Designing a minibinder against a TatD DNase family protein from Treponema

The target sequence: MAVSSCHSKEDFDFLTGESLASFGIHPQAVNSSYMEKDFSSDLAYLESLLESKKIVAIGECGFDFFTPDFKSTAREQEIAFESQLDLAQKYKLPLVLHLRKSIEKIFTYSRELKKVPAVIFHSFPGTLREAESLKNHGLNAFFSFGKPLLNGKKSAIDCVKNLPVENLLFETDAPYQTLKDEEFTSPQEIERVYRAASEIRGISMEELAAVIEENFTRAFQSYFA

The starting binder, 94 residues long: MLEEMERELEEAFDQALEEGLSFEEFQEILLEIFDKYKDALPGDTEANRRIFLQILQAFQEEYQELEDPEEDYEEHVADLLEYLLFFIRLRRRR

The binder meets the site with two helices. Helix 3 lies against a patch of the target that includes F66, T67, D69 and F70. Helix 4 runs from the target's N151, K153 and K154, past R100 and K147, to H26, Q28, A29 and D11. All structures and binding effects here are computed, and however reasonable they look, none has been measured.

Each mutant is built on the best design so far, which we call the baseline, and compared with it. Mutations are always in the binder.

Mutant 1. Q54->L, in helix 3, is a far poorer predicted binder. The glutamine rests against the target's T67, P68 and D69, and hydrogen bonds to both the backbone and the side chain of D69. Leucine is similar in size but cannot make those bonds, which probably explains why the mutant finds no reliable binding position.

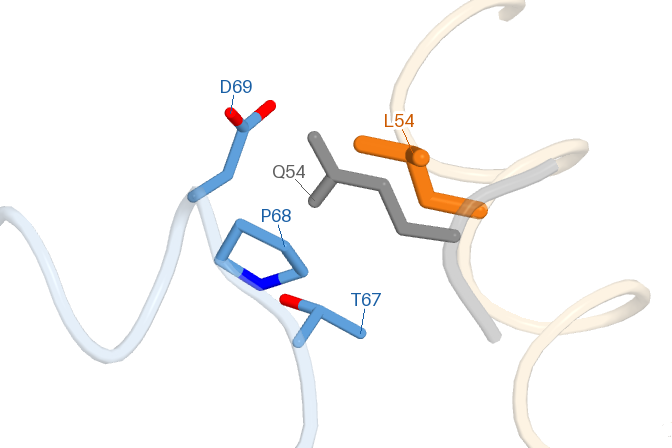
Q54->L beside target T67, P68 and D69, with the old side chain gray, the new one orange and the target's residues blue. The close-ups each come from a single predicted structure, whose polar contacts are dashed; a bond that most other predictions lack is treated as absent in the text.

Mutant 2. With D79->N, in helix 4, predicted binding is greatly reduced. The aspartate forms a salt bridge with target R100, whereas the neutral asparagine only grazes P148 and K153. The binder's E62, R93 and R94 lose contacts too, so this charge pair may help seat the whole interface.

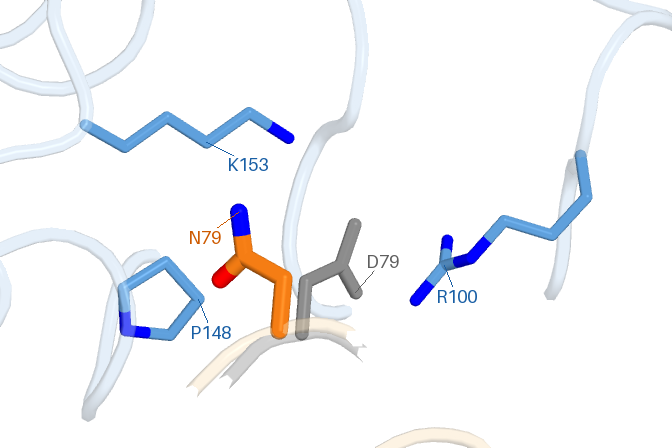
D79->N with target R100, P148 and K153.

Mutant 3. R93->S, at the end of helix 4, comes out ahead in the prediction. The arginine lies against target D11 and Y176, with a salt bridge to D11. Serine gives these up, and its backbone hydrogen bonds to target S8. Perhaps a small side chain lets the helix end settle closer. This mutant becomes the baseline.

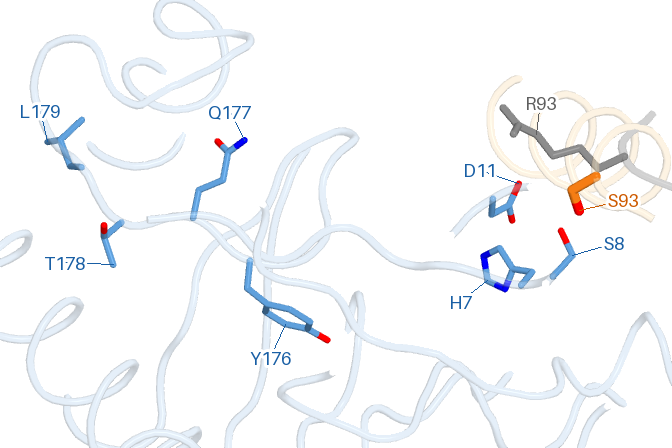
R93->S among target residues including S8, D11 and Y176.

Mutant 4. Q64->E and D72->Q together leave predicted binding essentially unchanged. Position 64, in helix 3, has no lasting contact with the target in either form, and position 72, in helix 4, only brushes target K154. Such marginal positions seem to tolerate a change of charge. We keep the baseline.

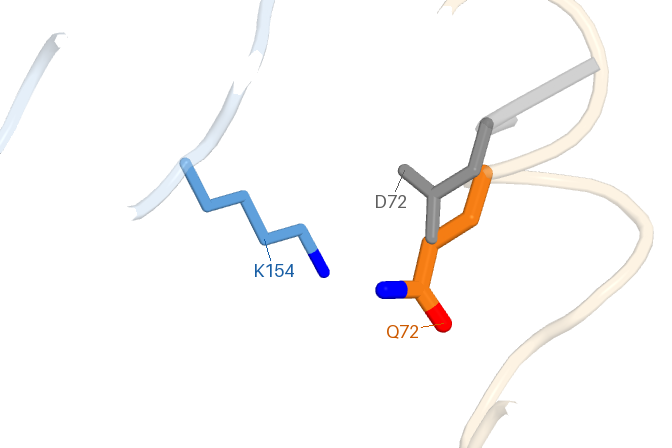
D72->Q near target K154.

Mutant 5. The calculation strongly disfavors D79->W with L90->T, both in helix 4. Tryptophan lies against target R100 and P148 but forfeits the salt bridge. Leucine 90 covers target H7, H26, Q28 and A29, while the smaller threonine reaches only Q28. The binder shifts on the target, trading some contacts for others. Either mutation could be responsible, though mutant 2 suggests that losing D79 is costly by itself.

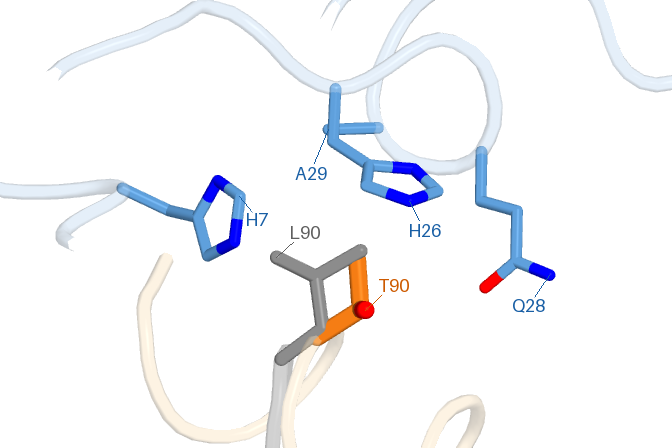
L90->T with target H7, H26, Q28 and A29.

Mutant 6. E82->K with Y83->M, in the middle of helix 4, falls far behind in the prediction. In the baseline, E82 pairs with target K147, though it also sits near the like-charged D173. Y83 hydrogen bonds to target Q28 and D64 and nestles against F66, F70 and R100. The mutant has no dependable docked structure. Lysine might repel K147, and methionine lacks the ring and hydroxyl, but we cannot separate the effects.

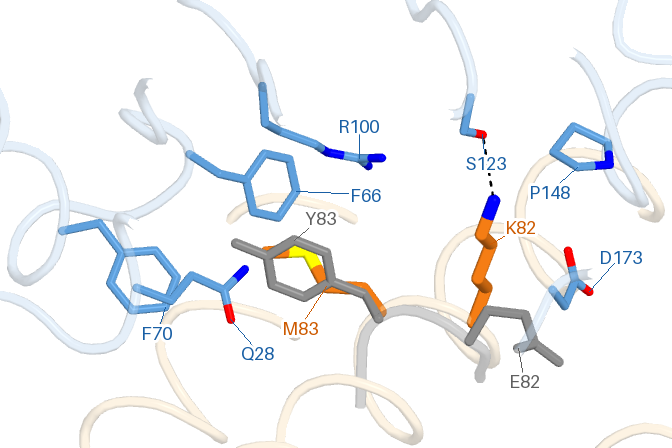
E82->K and Y83->M among target residues including Q28, F66, F70, R100 and D173.

Mutant 7. L90->I with R94->Y gives a poorer predicted binder. Isoleucine, branched nearer the backbone, retains only target H26 from the leucine's patch. In the terminal loop, tyrosine gives up the arginine's salt bridge to target D38 and hydrogen bonds to the backbone of H7 and H26 instead of A29. The bridge from binder D79 to target R100 also disappears, so the cost may lie partly away from the mutations.

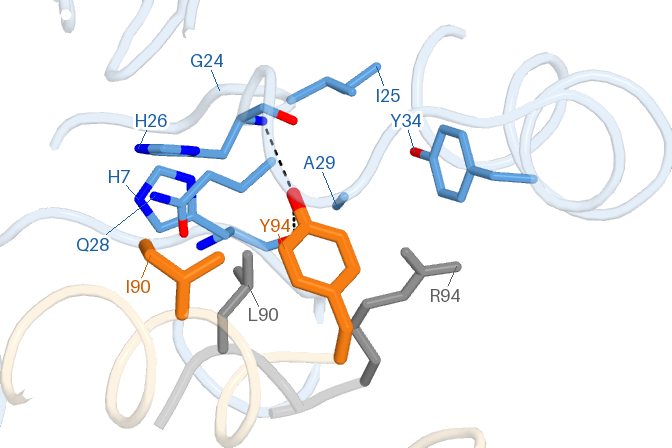
L90->I and R94->Y near target H7, H26, Q28, A29 and Y34.

Mutant 8. For I55->V with E82->S, predicted binding stays about level. Either residue at 55, in helix 3, only skims target F66 and T67. Serine 82 loses the bridge to target K147 but also removes a negative charge beside D173, and the two effects may cancel. The baseline stands.

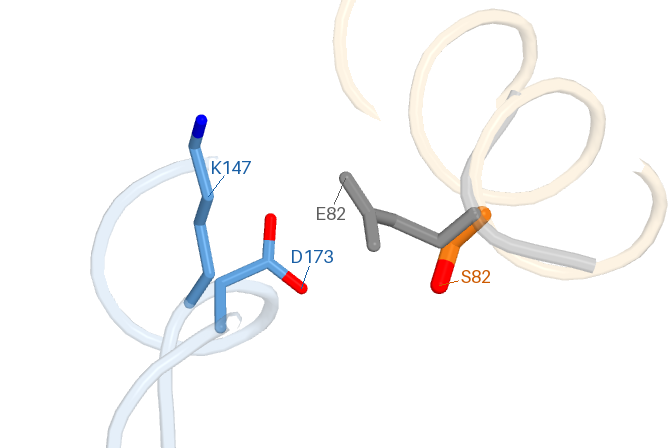
E82->S with target K147 and D173.

Mutant 9. E74->K, in helix 4, is neither favored nor disfavored by the calculation. Both side chains make only glancing contact with target N151, which presumably makes their charge unimportant. A new salt bridge from binder R94 to target D42 brings no evident gain, and the mutation is not kept.

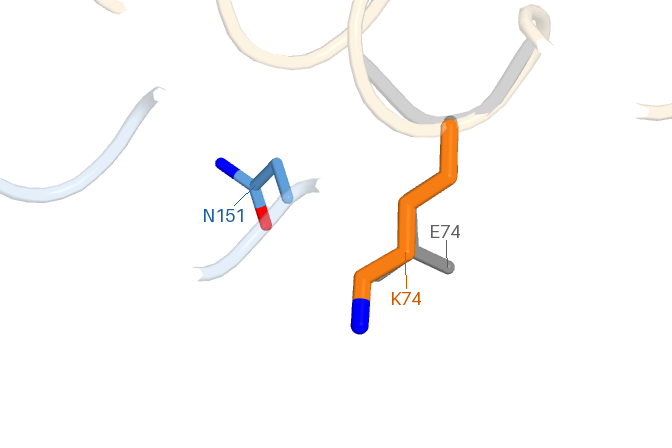
E74->K near target N151.

Mutant 10. R50->Y with E71->R sharply reduces predicted binding. R50, in helix 3, pairs with target D69, and E71, in helix 4, with target K154. Tyrosine makes no stable contact, and arginine, now sharing the lysine's charge, hardly reaches it. Binder Q54 also loses its bond to the D69 side chain. These losses probably add up, but their shares are unknown.

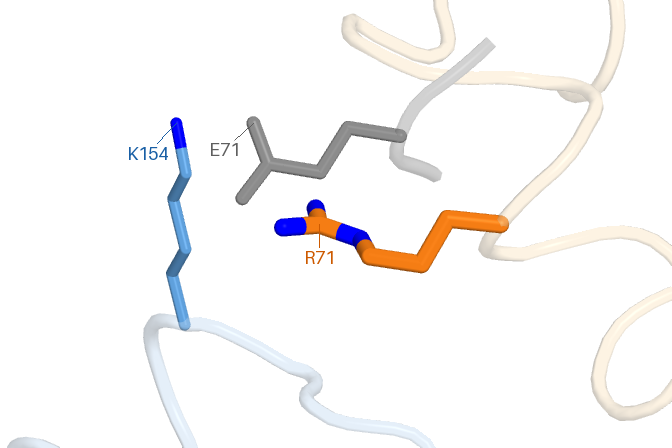
E71->R beside target K154.

Mutant 11. F86->N, in helix 4, is disfavored by the calculation. The phenylalanine ring lies across target H7, H26 and Q28, while the small, polar asparagine holds no contact. Even these polar target residues appear to reward a broad covering surface.

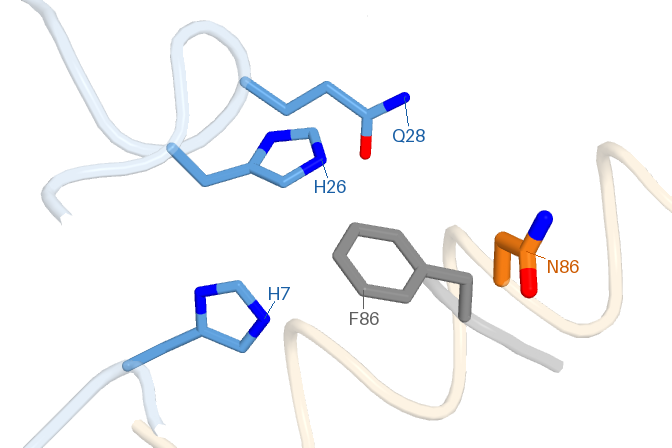
F86->N with target H7, H26 and Q28.

Mutant 12. E75->M with E82->N, both in helix 4, comes out behind in the prediction. Methionine touches target N151 and K153 just as glutamate does, and asparagine loses the bridge to K147. Yet mutant 8 loses that bridge at no net cost, so the contacts do not clearly explain this result.

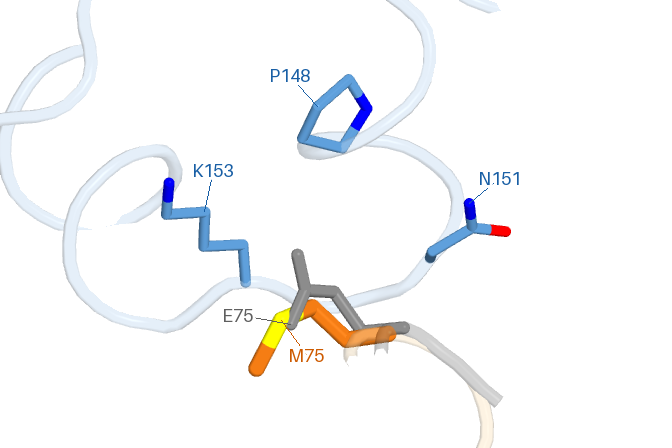
E75->M with target P148, N151 and K153.

Mutant 13. D79->E makes a poorer predicted binder. The charge is preserved, but the longer side chain pairs with target K153 instead of R100, and binder E71 loses its bridge to K154. Asparagine, tryptophan and glutamate all give up the bridge to R100, which suggests that this position needs both the charge and the short reach of aspartate.

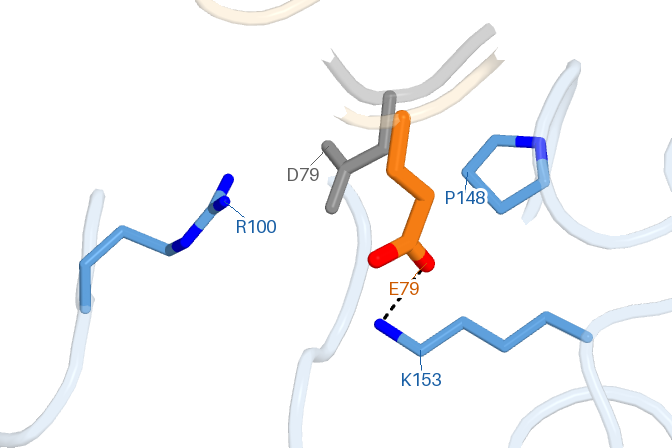
D79->E with target R100, P148 and K153.

Mutant 14. E75->A with F86->N leaves predicted binding roughly where it is. Asparagine 86 again holds no contact. Alanine 75 still touches target K153 and gains a backbone-to-backbone hydrogen bond with N151, while binder D72 and A78 settle against target K154 and N151. Since F86->N alone is disfavored, the alanine seems to compensate, perhaps by allowing a closer approach. The baseline is retained.

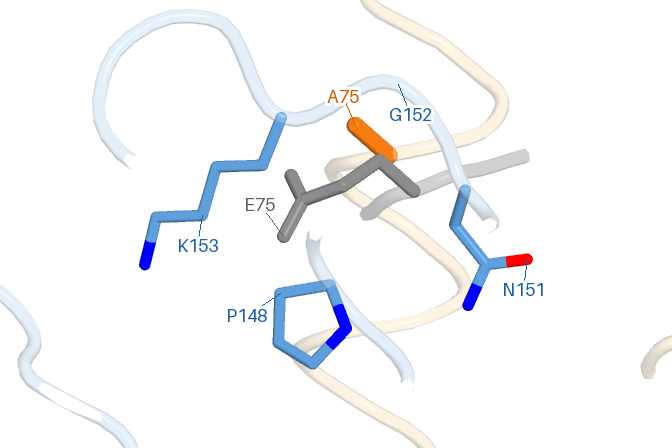
E75->A with target P148, N151, G152 and K153.

Mutant 15. With I51->L and E75->A, predicted binding is improved. In helix 3, leucine keeps the isoleucine's contact with target F70 and exchanges D69 for T67. Alanine 75 repeats its backbone bond to N151, and binder D72 and A78 again gain their contacts, now with F86 in place. Mutant 14 points to a contribution from alanine, but leucine's share is unresolved. Both mutations are carried forward.

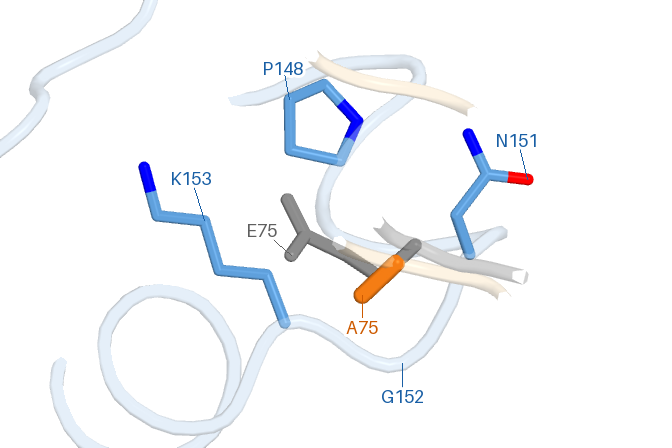
E75->A beside target P148, N151, G152 and K153.

The best design thus combines I51->L, E75->A and R93->S. It is a far better predicted binder than the start, with a confidently modelled interface.

Its sequence: MLEEMERELEEAFDQALEEGLSFEEFQEILLEIFDKYKDALPGDTEANRRLFLQILQAFQEEYQELEDPEEDYEAHVADLLEYLLFFIRLRRSR

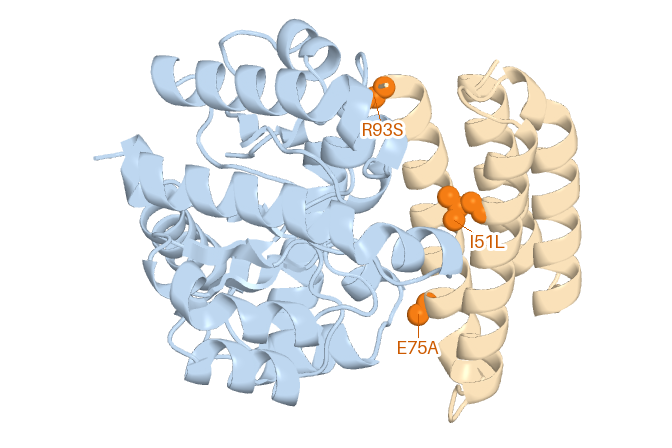
The final complex, with the target pale blue, the binder pale orange and the side chains that differ from the start as orange spheres.

So what does this target want? The predictions favor three features most clearly: glutamine at binder position 54 to hydrogen bond with target D69, aspartate at 79 to pair with R100, and an aromatic ring at 86 over H7, H26 and Q28. Evidence from paired mutations also supports keeping the binder's Y83 and L90, along with R50 and E71, which face opposite charges on the target.

Small side chains are favored at 93 and probably at 75, where the binder's backbone can bond to the target, and leucine suits 51 in that company. Positions 55, 64, 72 and 74 appear tolerant, and 82 accepts serine in the pairing tried. The calculations argue against replacing the polar anchor at 54 with a hydrophobic residue, neutralizing or lengthening D79, and shrinking the side chains that cover the target's histidines.